# Side-chain replacements in a minibinder for a bacterial dioxygenase

A proline-rich protein surface poses an awkward chemical problem: a binder has to fit around rigid rings while also accommodating backbone carbonyls, aromatic groups and charges. That was the setting for a 69-residue helical minibinder against a bacterial phytanoyl-CoA dioxygenase family protein.

Target sequence: MPKNLDYKKIMTDLDEVGFHIIPSVIPEEKADEARGILEQLLKEEATEQSLAAKTQRVGRIAVKHPIFLELMSHPTIVALWRKYLGDDMVCSTWSGNTVYPGADSFGWHSDYPYWSVQPPWPPGRLAGQTIWLLNDLTEENGATAMLPQSHLKGEPPPPELKSQWIDGGKILTGKRGSAIVMHGACWHTARPNQTDEIRSVLLGMYMRPWFIPQEDMRGQLAELENPSDLVRHLMCANQRTPSNVGAN

Starting binder: MRKFRSKEEMVEYLREKLEELIEEYGAEGPDRAWMEHILKVHRKEAEENDSLAKVEKKLRFQNNLLGLD

This is the structural model for those sequences.
């Protein structure tokens, strides 16, 4: 029998701390499989810019391999976000995010849609991020850091703080196959990858459905054969699609 | 692309569309608070910013994020 998560504890942590680490959401072997597939995509999609930056995002992963579609619709993660955000929540982005040896893209930030609205932000749950660990995350290899309770501040990180460590930040470490769930307003950053190994995660943002998704999810959905009703919903089959998103 | 004749018309369009969203997603809870905040922000911007072009740019960005014209 699959192990039942304590969703109430996780949601309390999301509200009171801003994040929670869920160990072993998938077996390490499944994380290794997903990592291998993502690393092939990294090779195929690398650009001069991504190589110079030593970071690489692989978007549109829902249509690039069945394993990523399976993880986007993972029953444990979907159940969490349905309970936390509402049954009608949708996926806003679904991507791989990789940092190469020597990468340093440090910068505190909050996620969409919070940064799209001027503060002071009202209380409430608009979106949540899922960070799937495809590598073990350590203090040295570019693990995400998060500032506890920063989602309660009602504002994004001030510009003068974005590039420096904030006292009280937590470096989130764990075994591959774990997932970190985070309130979308929570201040977080990548840390430098000080190792000689690549470090990869998957990023799954879920949100209230009245904002448009950050990716063209409906366009991706049109590329799938026989998607389930859940996949159709998560990929915004029933949502508005803006005519000119991303300009400005 | 919808054309607007004034800052007031732009803000009124946003208000009308937010009311439609409030009805669709319910009158209670955090969605309503967020939608009311978004309207308040854009009303204040329209009232305080003399640049029609800058107000229009911000409102069109907001409309796009809500799937509106």
């Amino acid at each position: 029998m699959p192990k039942n998560l304590d969703y109430k504890k996780i949601m309390t942590d999301l509200d009171e701390v801003g994040f929670h680490i869920i160990p072993s959401v998938i077996p390490e072997e499944k994380a290794d499989e997903a990592r291998g597939i993502l690393e092939q995509l990294l090779k195929e999609e690398a650009t001069e810019q991504s190589l110079a930056a030593k970071t690489q995002r692989v978007g549109r992963i829902a249509v690039k391999h069945p394993i990523f579609l399976e993880l986007m619709s993972h029953p444990t993660i979907v159940a969490l976000w349905r309970k936390y955000l509402g049954d009608d929540m949708v996926c806003s982005t679904w991507s791989g995010n990789t940092v190469y040896p020597g990468a340093d893209s440090f910068g505190w930030h909050s996620d969409y849609p919070y940064w799209s609205v001027q503060p002071p932000w009202p209380p409430g749950r608009l979106a949540g991020q899922t960070i799937w660990l495809l590598n073990d995350l350590t203090e040295e290899n570019g693990a995400t850091a998060m500032l506890p309770q920063s989602h309660l501040k009602g504002e994004p990180p001030p510009p003068e703080l974005k590039s420096q460590w904030i006292d009280g930040g937590k470096i989130l470490t764990g075994k591959r196959g774990s997932a970190i769930v985070m309130h979308g307003a929570c201040w977080h950053t990548a840390r430098p990858n000080q190792t000689d190994e690549i470090r990869s995660v998957l990023l799954g943002m879920y949100m209230r459905p009245w904002f448009i998704p950050q990716e063209d999810m409906r366009g991706q959905l049109a590329e799938l054969e026989n998607p389930s009703d859940l996949v159709r919903h998560l990929m915004c089959a029933n949502q508005r699609t803006p005519s000119n998103v991303g300009a400005n | 692309m919808r054309k607007f004749r004034s800052k007031e018309e732009m803000v009124e369009y946003l208000r009308e569309k937010l009311e439609e969203l409030i009805e669709e997603y319910g009158a209670e809870g955090p969605d309503r608070a967020w939608m009311e905040h978004i309207l308040k922000v854009h009303r204040k911007e329209a009232e305080e910013n003399d640049s029609l072009a800058k107000v229009e740019k911000k409102l069109r960005f907001q409309n796009n994020l809500l799937g509106l014209d």

All structures, and all judgments of whether a replacement strengthened, weakened or maintained binding, were computed rather than measured.

## D to E at position 31, M to R at position 35, H to N at position 37

This variant ranked far lower than the starting design. On the binder's second helix, D31 had formed a salt bridge with target R208 and a hydrogen bond to W210. Binder M35 had rested on W210 too, while H37 had hydrogen-bonded to the target backbone at Q118 and P120. The variant could not be placed reliably on the target, and no single replacement could be blamed.

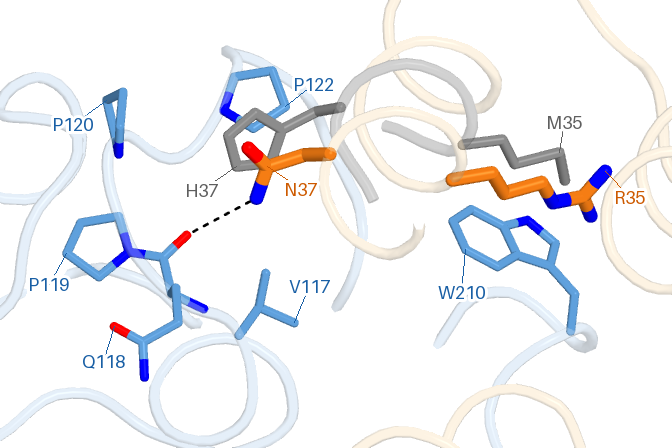
H to N at position 37 and M to R at position 35 near target Q118, P120 and W210, with old side chains gray, new ones orange and target residues blue. Each close-up shows one of several predicted models, with close polar atoms joined by dashes; the text follows the consensus of the predictions, so the two can differ.

## G to Q at position 67

Glutamine at this binder loop position ranked lower. Glycine had only grazed target I212 and R240, and glutamine did much the same while also brushing T241. Binder W34 gained a hydrogen bond to the backbone of target P122, so the contacts did not explain the drop.

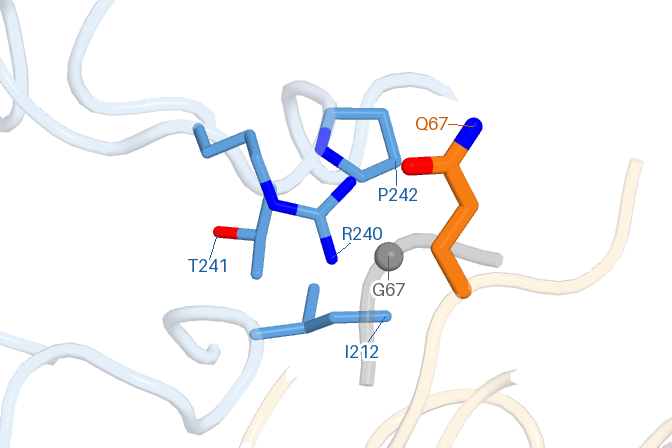
G to Q at position 67, with target I212, R240 and T241.

## Q to F at position 62

This third-helix replacement ranked higher and gave a new running best. Glutamine had lightly touched target S116 and F211, whereas phenylalanine skimmed only S116. Binder W34 gained a hydrogen bond to the target P122 backbone, and H37 lost its packing against target P120. With so little direct contact, the ring may have helped by settling the binder's own helices.

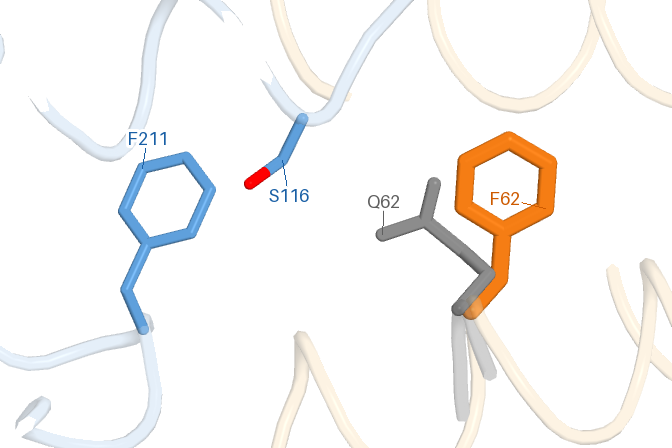
Q to F at position 62, beside target S116 and F211.

## A to M at position 27

With methionine in this binder loop, the design ranked higher, and the replacement was kept. Alanine had made no lasting target contact, but the longer, flexible side chain reached target W210. Covering that indole with a nonpolar group plausibly supplied the benefit. Other contacts shifted as well: binder H37 regained its packing on target P120, while D31 lost its hydrogen bond to W210 and W34 stopped packing there.

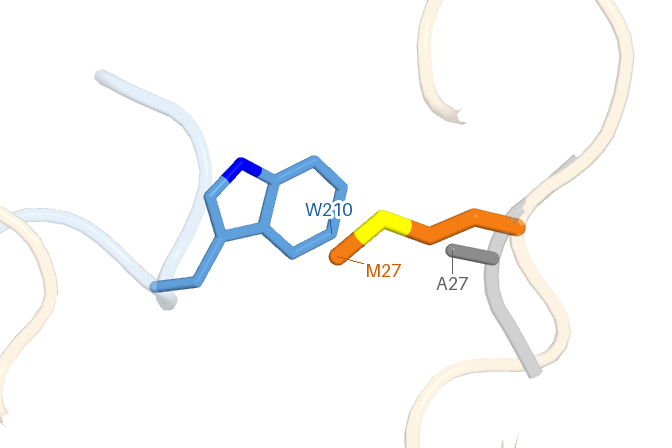
A to M at position 27, with target W210.

## H to F at position 42, R to E at position 43, G to Q at position 67

The combination ranked higher, and all three replacements were carried forward. Positions 42 and 43, on the second helix, had no persistent target contact before or after. Where glycine had merely skirted the surface, Q67 lay against target I212, hydrogen-bonded to the F211 backbone and used its own backbone to bond with R240. The backbone of binder L68 also bonded with R240.

Those contacts looked useful, but Q67 alone had ranked lower in the starting design. Its value may have depended on the surrounding sequence, and the gain could not be assigned to any one replacement.

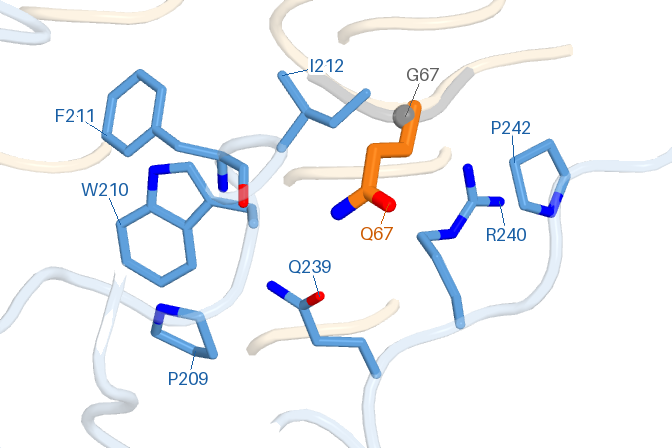
G to Q at position 67, among target F211, I212 and R240.

## E to F at position 24, H to F at position 37, I to T at position 38

Together, these ranked far lower than the running best. On the first helix, F24 packed against target R240 in place of glutamate's salt bridge. On the second, F37 still met target P120 and P122 but could not make histidine's backbone hydrogen bonds, and the smaller, polar T38 lost isoleucine's contact with target V117. Any of these losses could have mattered, despite new hydrogen bonds from binder Y25 to the target backbone.

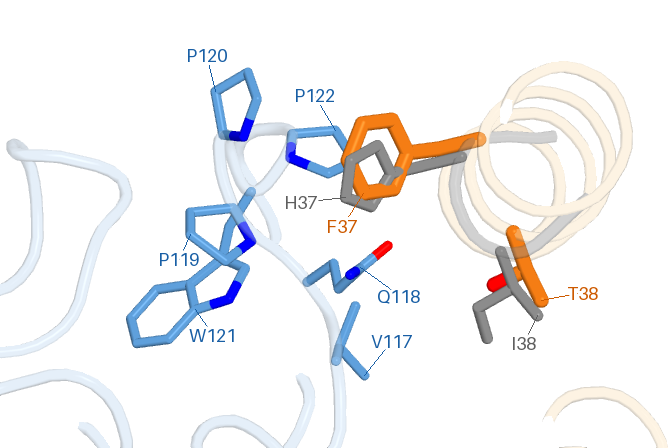
H to F at position 37 and I to T at position 38, along target V117 through P122.

## K to P at position 58

Proline ranked about the same and was not adopted. Lysine, on the third helix, had hydrogen-bonded to target Q118, while proline made no regular contact. The bond was probably worth little, as is common where water competes for polar groups.

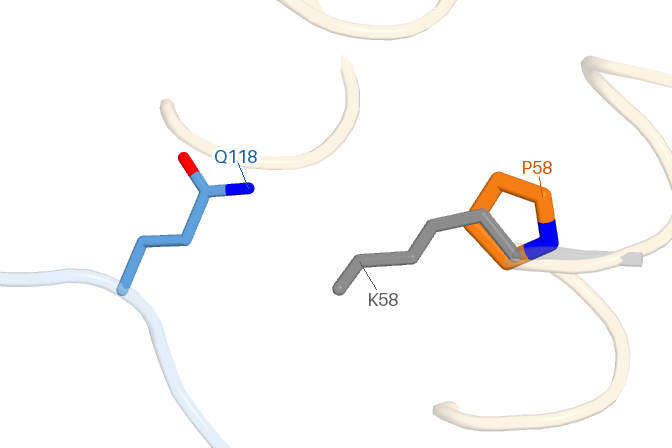
K to P at position 58, with target Q118.

## L to Y at position 65

The ranking was essentially unchanged, so leucine stayed. From the third helix it had nestled against target Y112, S116 and F211, with a backbone-to-backbone hydrogen bond to I212. Tyrosine preserved these, reached target P113 and V117, and bonded to the P113 backbone. The site evidently had room, although the cost of taking the hydroxyl out of water may have offset the added contacts.

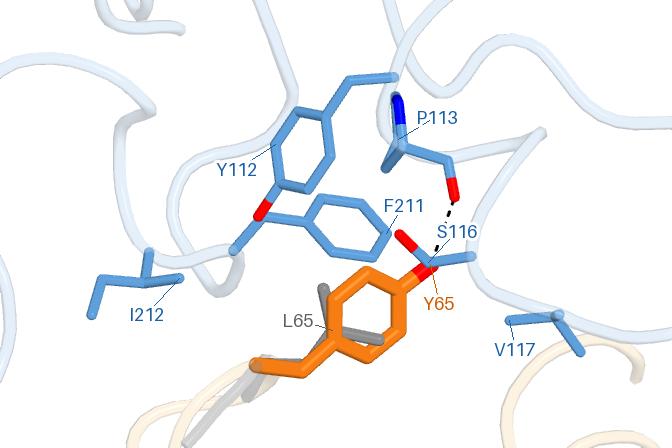
L to Y at position 65, among target Y112, P113, S116 and F211.

## D to E at position 31, I to K at position 38, F to W at position 61

This variant ranked far lower. Binder D31 had paired with target R208, I38 had covered V117, and third-helix F61 had leaned on S116. No trustworthy binding arrangement emerged afterward. A longer acid, a charge facing valine and a bulkier ring were all plausible causes, but none was tested alone.

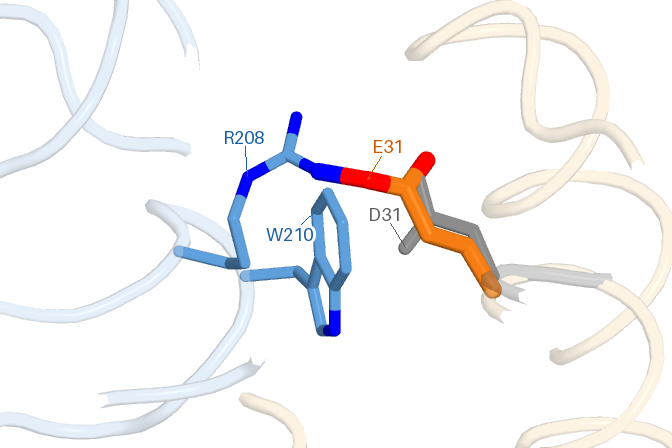
D to E at position 31, beside target R208 and W210.

## M to Q at position 27

Glutamine ranked lower than methionine. Although similar in length, it did not maintain the loop's contact with target W210. Binder L21 also left that ring, while D31, W34 and M35 gained contacts with it. Taken with the alanine result, this suggested that position 27 needed both reach and nonpolar character.

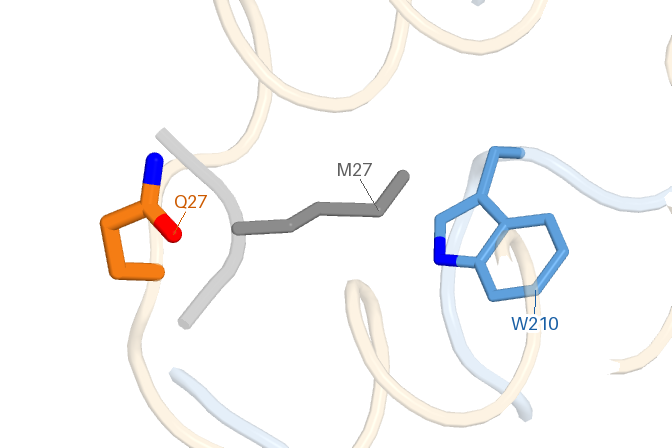
M to Q at position 27, with target W210.

## L to Y at position 21

The design ranked lower with tyrosine at this first-helix position. Both side chains lay against target W210 and R240, and binder M35 gained packing on W210, so the contacts offered no clear explanation. The larger ring may have fitted less comfortably within the binder.

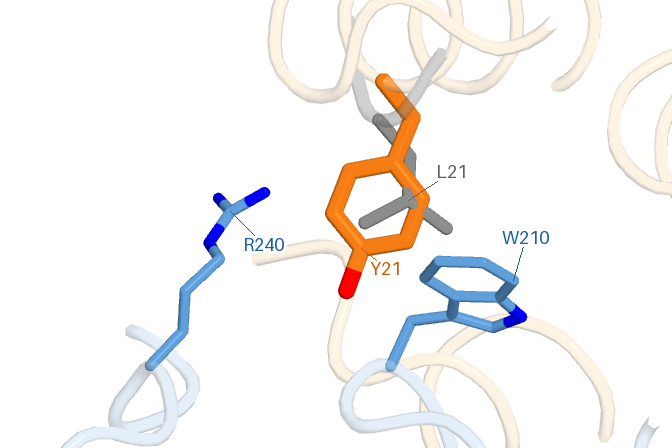
L to Y at position 21, next to target W210 and R240.

## P to F at position 30

This variant ranked about level with the running best and was not carried forward. Proline, early in the second helix, had made glancing contact with target P123 and G124, and phenylalanine packed against both. Fuller coverage of this patch apparently added little.

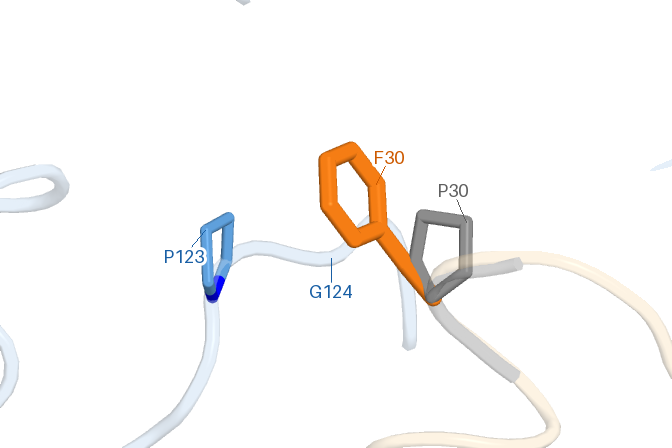
P to F at position 30, with target P123 and G124.

## M to K at position 35

Lysine ranked far lower. Methionine, on the second helix, had only brushed target W210, and lysine had no stable target contact. Binder L21 also lost its packing on W210, and H37 lost its bond to the target P120 backbone. Methionine may have supported the binder's own packing in a way that a charged residue could not, an inference consistent with the earlier variant containing R35.

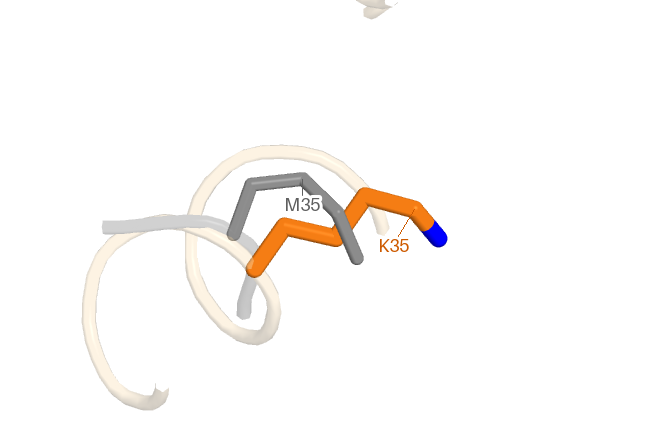
M to K at position 35, with the old binder laid onto the new pose and no target residue near enough to draw.

## Y to P at position 25

The proline variant ranked lower. At the end of the first helix, tyrosine had covered target P209 and W210, whereas proline just grazed D88. New contacts, including a hydrogen bond from the binder G26 backbone to target R208, did not compensate. Lost aromatic packing was a likely cause, perhaps along with distortion of the helix.

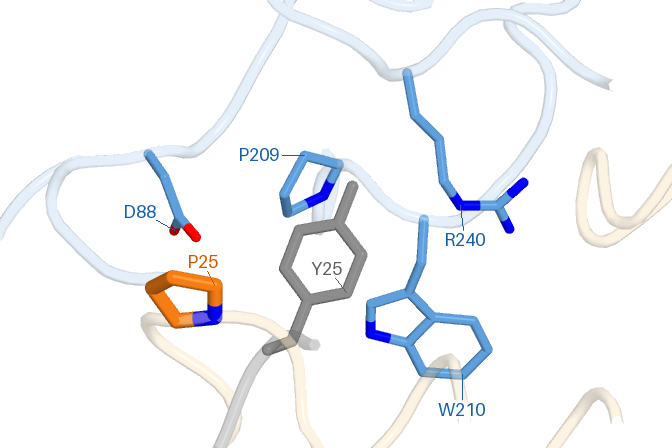
Y to P at position 25, with target D88, P209 and W210.

## F to M at position 62, L to A at position 65, L to R at position 66

These third-helix replacements ranked far lower. M62 lost phenylalanine's light target contacts. A65 kept the backbone bond to target I212 and added one to Y112, but gave up leucine's packing on Y112, S116 and F211. R66 scarcely reached target F211, where leucine had rested, and binder Q67 lost its contacts with F211 and I212. Uncovering this largely nonpolar patch probably hurt, though the individual effects were not separated.

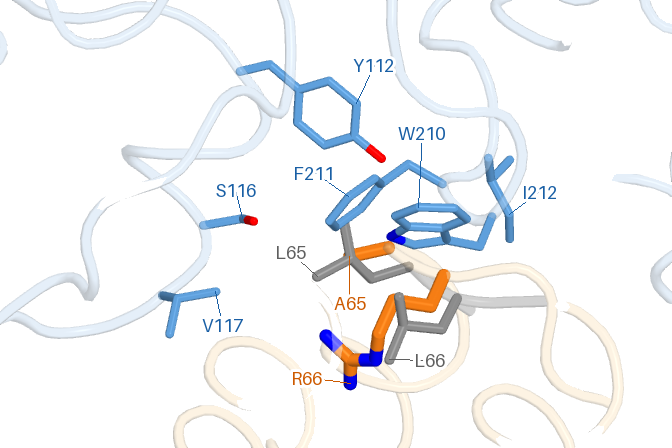
L to A at position 65 and L to R at position 66, near target Y112, S116, F211 and I212.

## The resulting design

The overall best ranked far higher than the start and had a confidently predicted interface. It carried A to M at position 27, H to F at position 42, R to E at position 43, Q to F at position 62 and G to Q at position 67.

Final binder: MRKFRSKEEMVEYLREKLEELIEEYGMEGPDRAWMEHILKVFEKEAEENDSLAKVEKKLRFFNNLLQLD

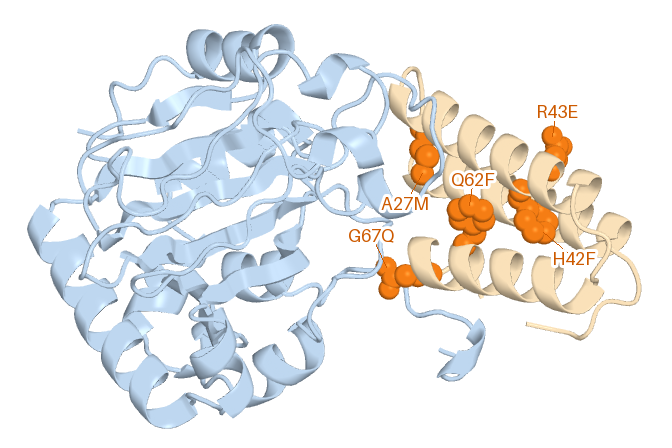
The whole final complex, with the target pale blue, the binder pale orange and side chains that differ from the start as orange spheres.

## What this target wanted from a binder

The predictions favored nonpolar cover for target W210, supplied by binder L21, Y25 and M27. They also favored substantial hydrophobic side chains at binder positions 65 and 66 against target F211, with either leucine or tyrosine acceptable at 65. Along the target's proline-rich loop, binder W34, which was never replaced, packed broadly, H37 bonded to the backbone and I38 covered target V117.

Binder E24 and D31 paired with target R240 and R208, and Q67 bonded to the F211 backbone, although support for these residues, as for H37, I38 and L66, came from contacts and combined replacements. Binder M35 and F62 were favored despite little target contact.

The predictions argued against lysine at 35, a short or polar residue at 27, tyrosine at 21, proline at 25, and combinations that put polar or charged groups at 38 or 66. Larger rings at 30 and 65 added contact without improving predicted binding.